# Binder substitutions against a bacterial BsuPI domain-containing protein

The target was a bacterial intracellular proteinase inhibitor BsuPI domain-containing protein.

Target sequence: MRDPIRLGLFLAALLLAGTTYPAFAEITLTSDKPVYVTGEIVHLTAHNAGPADEEFVSSPVFVIFNTDTDECVWGCAGLPVLTPFVAGETVTMDWDTGFVPDEPGNYAVGLAVSGSPTTTYTLIAGVGSIPTAWGTLKARYHKRAE

Starting binder sequence: QKYKKLKGKNLEFAIKIAKPYYKKLKKELGIKISFEKFLDIFYEAYKEYPNDPNEMLEKIVESILEAQ

Structure prediction before any mutation:
């Protein structure tokens, strides 16, 4: 290649071809802290930073495992509902640890998407002085069941 | 009858997702309904609130109170 213009166009094409990748979604998944006491709420956040859109393949879109027992505790037997997870979108779920499961241990959270990121949290036994949504619900049930 | 037909995904749902809720509600609230009835209630609430477990639970307990 002795033509500098054609060499320049060839090198630019190589750089563009060498930098073009299949469009992927960069998906993040976080909990608001790494350790919880039973009765606290795990605030889960998933974000699609793009550039690609994705799709949740089942519902619920959050999946939770107890990694100590290898048991799914949420979302593993999902409904076959497809939900867009578009670039720039954020989805959240509040997970009450005072209810089911309230067992101390290590948990992993994923999403109902291919190649899902994972985050983990640890649940520590509570001392029972923290007001919980479950405690409130129990009190309402007993009043009405009487 | 429903347990006799529970295979694959439906059995996994019943055992892994719904049954722990039933056990806890039975232990802590003393609910009187059968697991078969509970499973119908749970499934409807799960469909209604798939991303809000707290609202799902409130719906479940309300439905149990109406059924008892």
């Amino acid at each position: 290649m002795r033509d500098p213009i054609r060499l320049g166009l060839f090198l630019a094409a190589l750089l563009l071809a060498g930098t073009t990748y299949p469009a992927f979604a960069e998906i993040t998944l976080t909990s608001d802290k790494p350790v919880y006491v039973t009765g606290e709420i795990v605030h889960l956040t998933a974000h699609n930073a793009g550039p690609a859109d994705e799709e949740f393949v089942s519902s619920p879109v959050f999946v939770i495992f107890n990694t100590d027992t290898d048991e799914c505790v949420w979302g593993c037997a999902g409904l076959p509902v497809l939900t867009p997870f578009v670039a720039g979108e954020t989805v959240t779920m509040d997970w009450d640890t005072g209810f089911v499961p309230d067992e101390p241990g290590n948990y992993a959270v994923g999403l109902a998407v291919s190649g899902s990121p994972t985050t983990t949290y640890t649940l520590i036994a509570g001392v029972g002085s923290i007001p919980t949504a479950w405690g409130t619900l129990k009190a309402r049930y007993h009043k009405r069941a009487e | 009858q429903k347990y006799k037909k529970l295979k694959g995904k439906n059995l996994e749902f019943a055992i892994k997702i719904a049954k722990p809720y039933y056990k806890k509600l039975k232990k802590e609230l003393g609910i009187k309904i059968s697991f078969e009835k509970f499973l119908d209630i749970f499934y409807e609430a799960y469909k209604e609130y798939p991303n809000d477990p707290n609202e799902m639970l409130e719906k479940i307990v309300e439905s149990i109170l109406e059924a008892q």

All structures and binding changes described here were computed, and none was measured.

## 1. Ile17Glu

With Ile17Glu, the binder was predicted to bind the target more avidly. In the binder's first helix, Ile17 had rested against target Trp74. Glutamate instead hydrogen-bonded to the backbone of the target's Gly75, Cys76 and Ala77 and lay against Cys76. A carboxylate suits a loop with exposed backbone NH groups, which probably outweighed the loss of contact between binder Lys24 and target Trp134. This variant became the parent sequence.

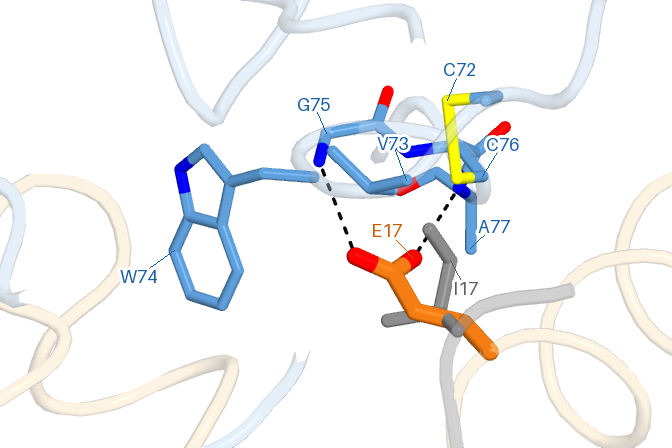
Ile17Glu beside target residues Cys72 through Ala77, with the old side chain gray, the new one orange and the target's residues blue. In every panel, a dashed line is a polar contact in that particular model; only those that persist from model to model count as bonds in the text.

## 2. Glu17Ser

For the Glu17Ser variant, binding was expected to decrease relative to the parent sequence. Serine kept the hydrogen bond to the target backbone at Ala77 but let go of Gly75 and Cys76, and binder Tyr43 came off target Leu79. A short, neutral hydroxyl apparently could not span the loop as the carboxylate had. Glu17 stayed.

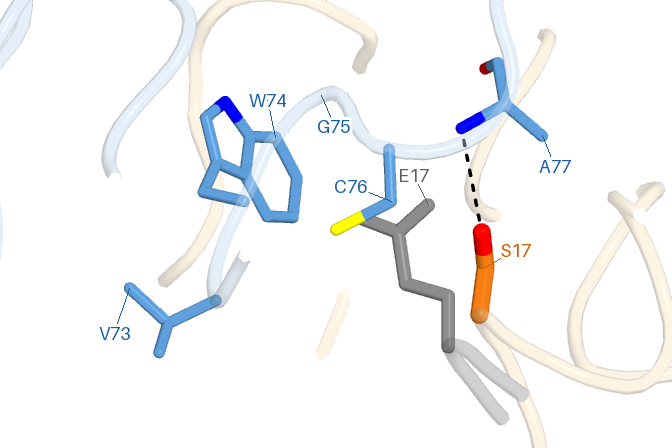
Glu17Ser alongside the target segment from Val73 to Ala77.

## 3. Pro20Trp

The thing to know about Pro20Trp is that it greatly weakened the predicted interaction. Pro20, in the first helix, had only grazed target Val100, whereas tryptophan settled against Pro101. The neighboring binder residues shifted: Tyr21 left target Val100 and hydrogen-bonded to the Val73 backbone, while Lys24 gave up its packing and backbone hydrogen bond with Phe99 for contact with Pro101. The bulky indole seems to have unseated this stretch, and proline was kept.

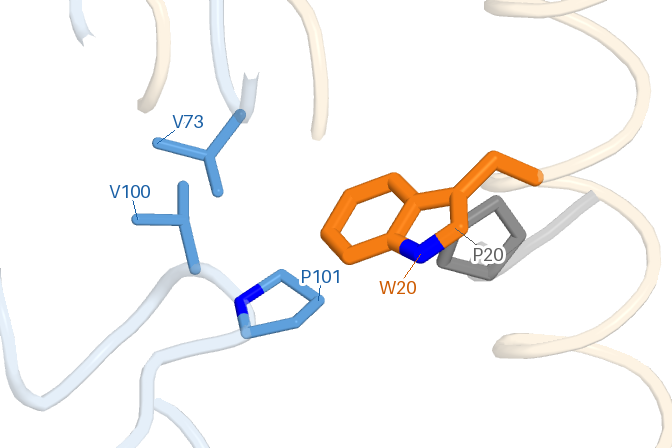
Pro20Trp with target Val73, Val100 and Pro101.

## 4. Glu17Gln

Between the parent sequence and the Glu17Gln variant, the better predicted binder was the parent. Glutamine still hydrogen-bonded to the target backbone at Gly75 and Cys76, but lost the bond to Ala77 and the packing on Cys76. Binder Tyr21 and Leu25 also left target Phe99, though other contacts formed. Because glutamine has glutamate's length, reach alone was evidently insufficient, and the charged acceptor probably mattered. Glu17 was retained.

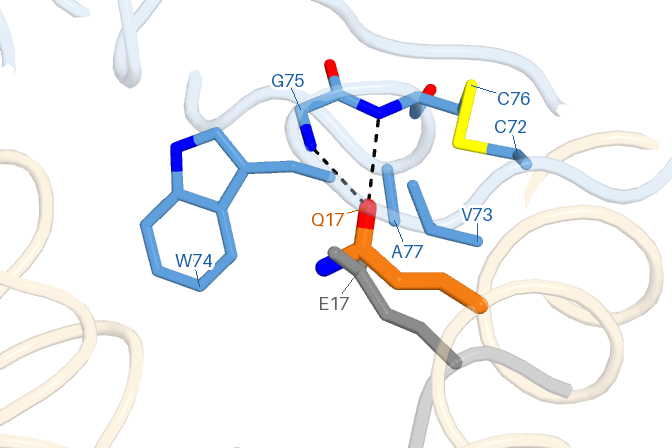
Glu17Gln next to target residues Cys72 through Ala77.

## 5. Glu17Asn

The modelled grip of the Glu17Asn variant loosened. Asparagine, both shorter and neutral, held on to target Cys76 through packing and a backbone hydrogen bond but engaged neither Gly75 nor Ala77. Binder Phe13 picked up target Pro60, Gly78 and Leu79, while Lys47 lost Leu79. As with serine and glutamine, a neutral polar group seemed a poor substitute for the carboxylate, so the parent sequence stood.

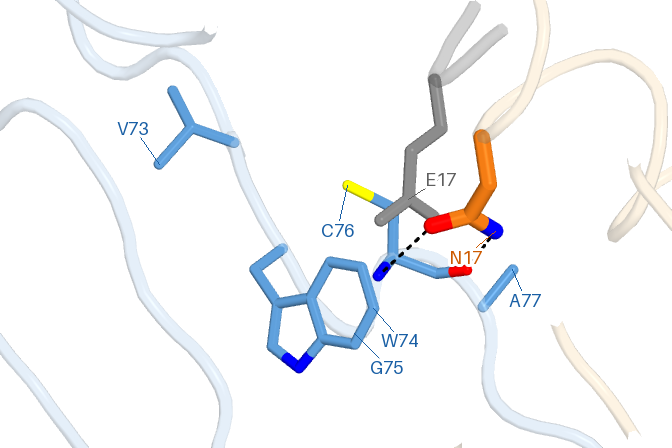
Glu17Asn against the target's Val73 to Ala77 segment.

## 6. Tyr46Val

With Tyr46Val, the binder was expected to bind less avidly. From the second helix, Tyr46 had covered target Pro60, Trp74, Ala77 and Leu79 and hydrogen-bonded to the Ala77 backbone. Valine reached only Pro60, and binder Tyr43 lost target Leu79 as well. The site probably needed tyrosine's broad ring, its hydroxyl or both, and this substitution removed them together. It was not carried forward.

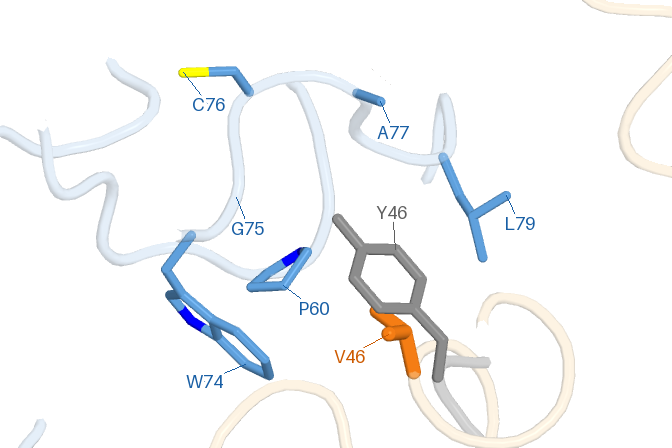
Tyr46Val among target Pro60, Trp74, Gly75, Cys76, Ala77 and Leu79.

## 7. Pro53Phe

Once Pro53Phe was introduced, predicted binding fell below that of the parent sequence. At the start of the third helix, Pro53 had nestled against target Trp74, Met93 and Trp95. Phenylalanine kept both tryptophans and traded Met93 for Asp96 and Phe99. That exchange does not obviously explain the decline, but a compact ring may have fitted better, and proline is well suited to beginning a helix. Proline remained.

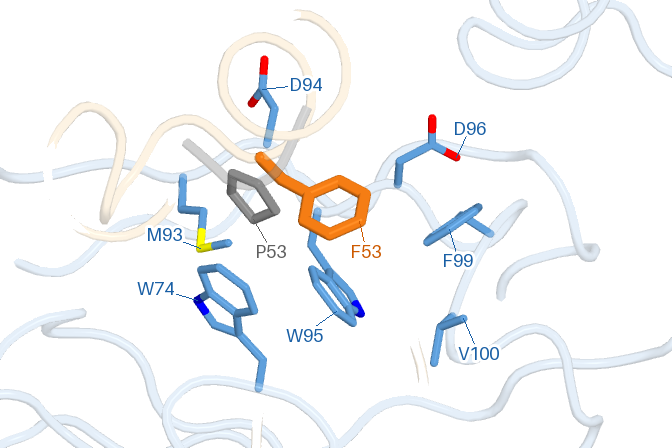
Pro53Phe with target Trp74, Met93 through Asp96, Phe99 and Val100.

## 8. Leu29Lys

What Leu29Lys did was weaken the computed interaction severely. Near the end of the first helix, Leu29 had lain against Trp134, Lys138 and Tyr141 on a target helix. Lysine made no lasting contact with the target, and binder Glu28 lost its hydrogen bond to Trp134. A positive charge was probably unwelcome between aromatic rings and close to the target's own Lys138. The variant was dropped.

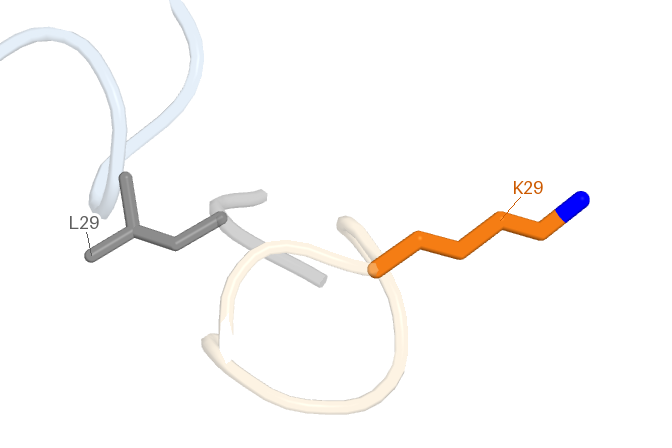
Leu29Lys, with the old binder superimposed on the new pose and no target residues drawn.

## 9. Asn51Met

Of the parent sequence and the Asn51Met variant, the parent was predicted to bind better. In the binder loop before the third helix, Asn51 had hydrogen-bonded to the backbone of target Val61. Methionine lay against Val61 and Phe62 without that bond, and binder Tyr46 slipped off target Leu79. Nonpolar contact apparently did not compensate for leaving a backbone group without its partner. Asn51 was kept.

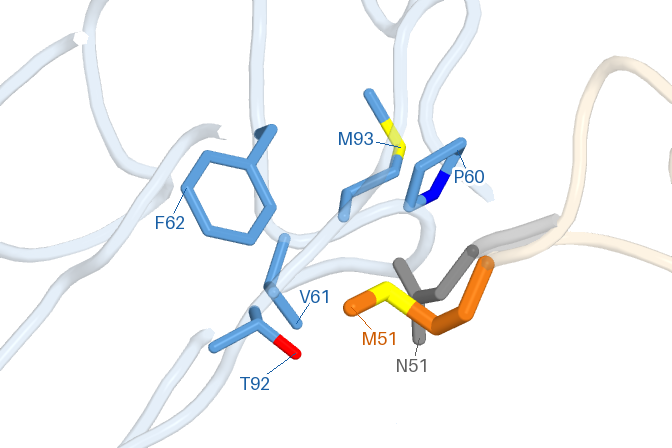
Asn51Met near target Pro60, Val61, Phe62, Thr92 and Met93.

## 10. Leu57Ile

The predicted hold of the Leu57Ile variant on the target loosened sharply. Leu57, in the third helix, had bridged target Phe99, Trp134 and Leu137. Isoleucine touched only Phe99, and binder Lys24 lost its packing and hydrogen bond with that residue. These side chains are isomers, so shape was the likely cause: isoleucine branches nearer the backbone and apparently could not fill the same space. Leucine stayed.

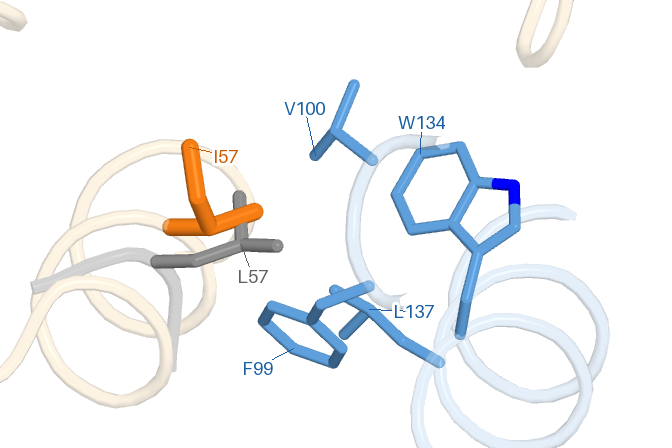
Leu57Ile amid target Phe99, Val100, Trp134 and Leu137.

## 11. Leu25Trp

With Leu25Trp, the binder was predicted to bind much less avidly. Leu25, in the first helix, had contacted target Phe99 and Trp134. Tryptophan kept Trp134 but moved from Phe99 to Val100, while binder Tyr21 lost target Phe99 and binder Leu57 lost target Trp134. Despite some new hydrogen bonds elsewhere, the larger ring probably pried apart a snug hydrophobic cluster. The parent sequence was unchanged.

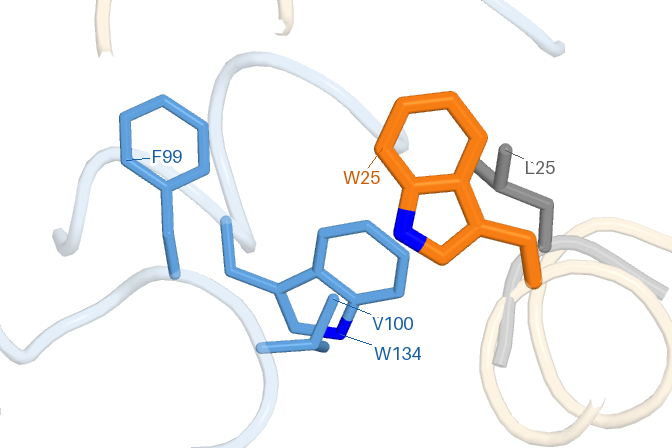
Leu25Trp with target Phe99, Val100 and Trp134.

## 12. Ala14Phe

For the Ala14Phe variant, binding was expected to increase over the parent sequence. Ala14, in the first helix, had scarcely reached target Ala77, and phenylalanine closed the gap. Binder Glu17 lost its packing on target Cys76 and its hydrogen bond to the Ala77 backbone, so the full original set of glutamate contacts was not essential. Covering the small, nonpolar Ala77 plausibly repaid that cost. This variant, carrying Glu17 and Phe14, became the parent sequence.

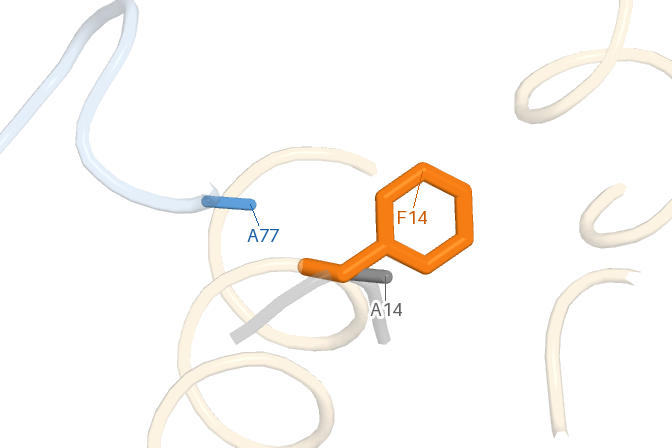
Ala14Phe opposite target Ala77.

## 13. Ile31Asn

The point about Ile31Asn is that it left the predicted interaction about where it was. In the loop after the first helix, Ile31 had leaned on target Tyr141, which asparagine merely brushed. Binder Pro20, Tyr21 and Lys24 gained contact with target Pro101, while Lys24 lost Val100 and a salt bridge to Asp102. Either the isoleucine contributed little or these shifts offset its loss. The substitution was not adopted.

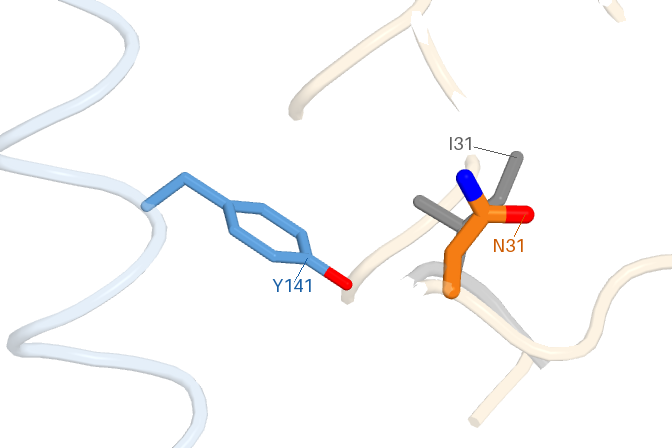
Ile31Asn beside target Tyr141.

## 14. Leu65Ala

Between the parent sequence and the Leu65Ala variant, neither was clearly the better predicted binder. Late in the third helix, Leu65 had touched target Tyr141, Arg144 and Ala145. Alanine retained only Tyr141, and binder Ile31 lost its contact with that ring. This end of the target helix therefore seemed to be a peripheral part of the interface. With nothing gained, Leu65 was kept.

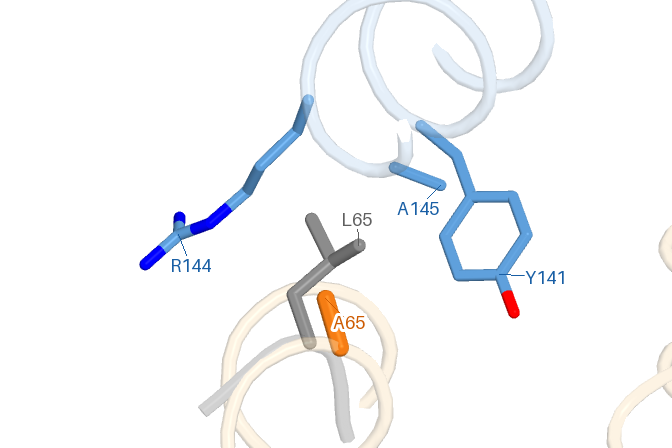
Leu65Ala facing target Tyr141, Arg144 and Ala145.

## 15. Pro50Gly

The computed grip of the Pro50Gly variant tightened. In the loop between the second and third helices, Pro50 had rested on target Ser59 and Pro60. Glycine gave up that packing but hydrogen-bonded through its backbone to target Trp74, probably because the more flexible loop could adopt a suitable geometry. The first helix also resettled, with Tyr21 reaching target Trp74 and Phe13 moving from Ala77 to Cys72. Gly50 joined Glu17 and Phe14 in the parent sequence.

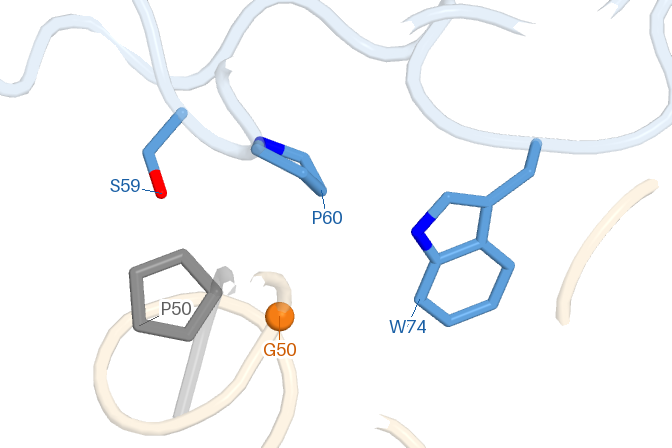
Pro50Gly with target Ser59, Pro60 and Trp74.

## 16. Asn51Tyr

With Asn51Tyr, the binder was expected to bind far less avidly. In this parent sequence, loop residue Asn51 lay against target Pro60 and Val61 and still hydrogen-bonded to the Val61 backbone. Tyrosine found no stable partner on the target, and binder Phe42 lost target Trp74. Taken with the methionine variant, this suggested that the position needed a small polar group placed against the target backbone. Asparagine stayed.

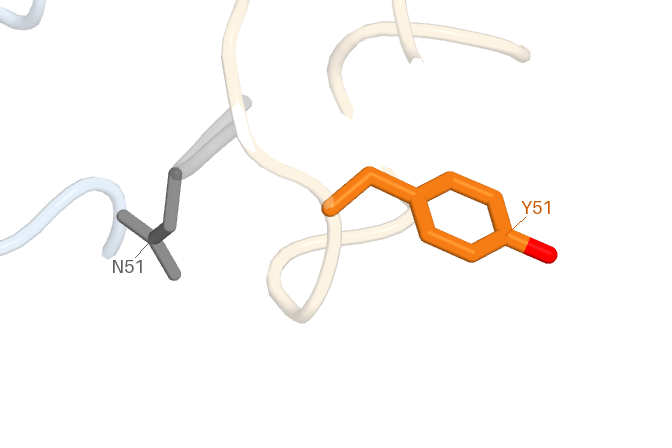
Asn51Tyr, with the old binder overlaid on the new pose and no target residues drawn.

## 17. Phe42Trp

Once Phe42Trp was made, predicted binding decreased relative to the parent sequence. Both the old and the new ring at this second-helix position packed against target Trp74, so the contacts did not explain the result. The larger indole may have crowded its surroundings without engaging any further target residue. Phe42 was retained.

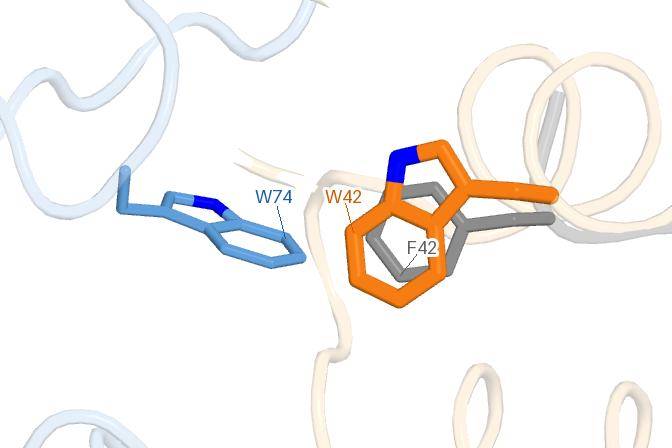
Phe42Trp next to target Trp74.

## 18. Pro53Phe

The effect of Pro53Phe, now in a parent sequence carrying Phe14 and Gly50, was to weaken the predicted interaction greatly. Phenylalanine preserved proline's contacts with target Trp74, Met93 and Trp95 and added Asp96. Meanwhile the first helix shifted, with binder Asn10 leaving target Ala77, Phe13 leaving Cys72 and Pro20 leaving Val100, although other contacts formed. Since Met93 was kept this time, extra bulk or lost proline rigidity was the likelier explanation for both Pro53Phe results. Proline was kept.

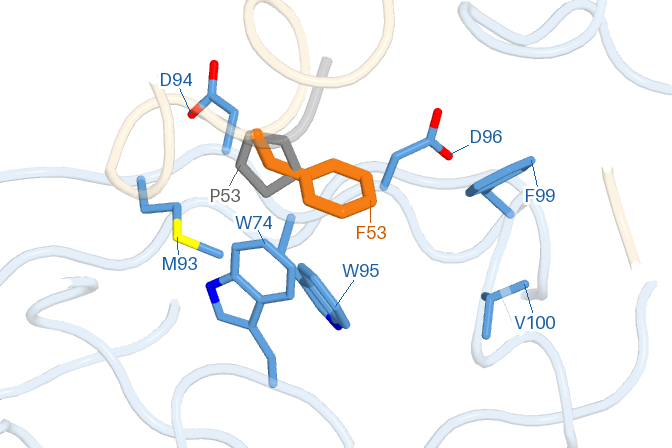
Pro53Phe among target Trp74, Met93 through Asp96, Phe99 and Val100.

## The final design and what the target wants

The best design overall was Ala14Phe+Ile17Glu+Pro50Gly. It was predicted to bind far better than the starting binder, with a confidently modelled interface.

Final binder sequence: QKYKKLKGKNLEFFIKEAKPYYKKLKKELGIKISFEKFLDIFYEAYKEYGNDPNEMLEKIVESILEAQ

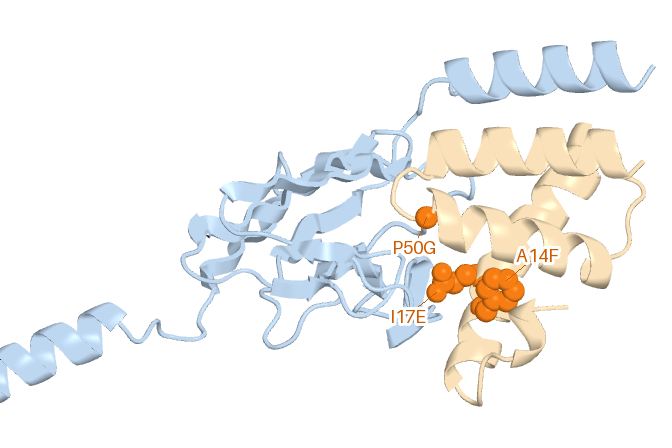
The whole final complex, with the target pale blue, the binder pale orange and the side chains that differ from the start as orange spheres.

Around target Trp74 and the loop after it, the predictions favored hydrogen bonds to the backbone, flanked by aromatic packing. Binder position 17 did best as glutamate, which bonded to target Gly75 and Cys76 in the final model. Binder Phe14 covered target Ala77, and Tyr46 spread across Pro60, Trp74, Ala77 and Leu79. In the binder's loop, flexible Gly50 allowed a backbone bond to target Trp74, and small, polar Asn51 engaged the Val61 backbone.

Against target Phe99, Trp134, Leu137 and Tyr141, the predictions favored closely fitting aliphatic side chains, namely the binder's leucines at 25, 29 and 57. Compact Pro53 suited the patch formed by target Trp74, Met93 and Trp95. Binder positions 31 and 65, at the rim, each tolerated a smaller residue.

The predictions argued against larger aromatic rings at binder positions 20, 25, 42, 51 and 53, and against a positive charge at 29, branching near the backbone at 57, neutral replacements for Glu17 and trimming Tyr46. Added bulk was favored only at position 14, where an alanine had left a gap to fill.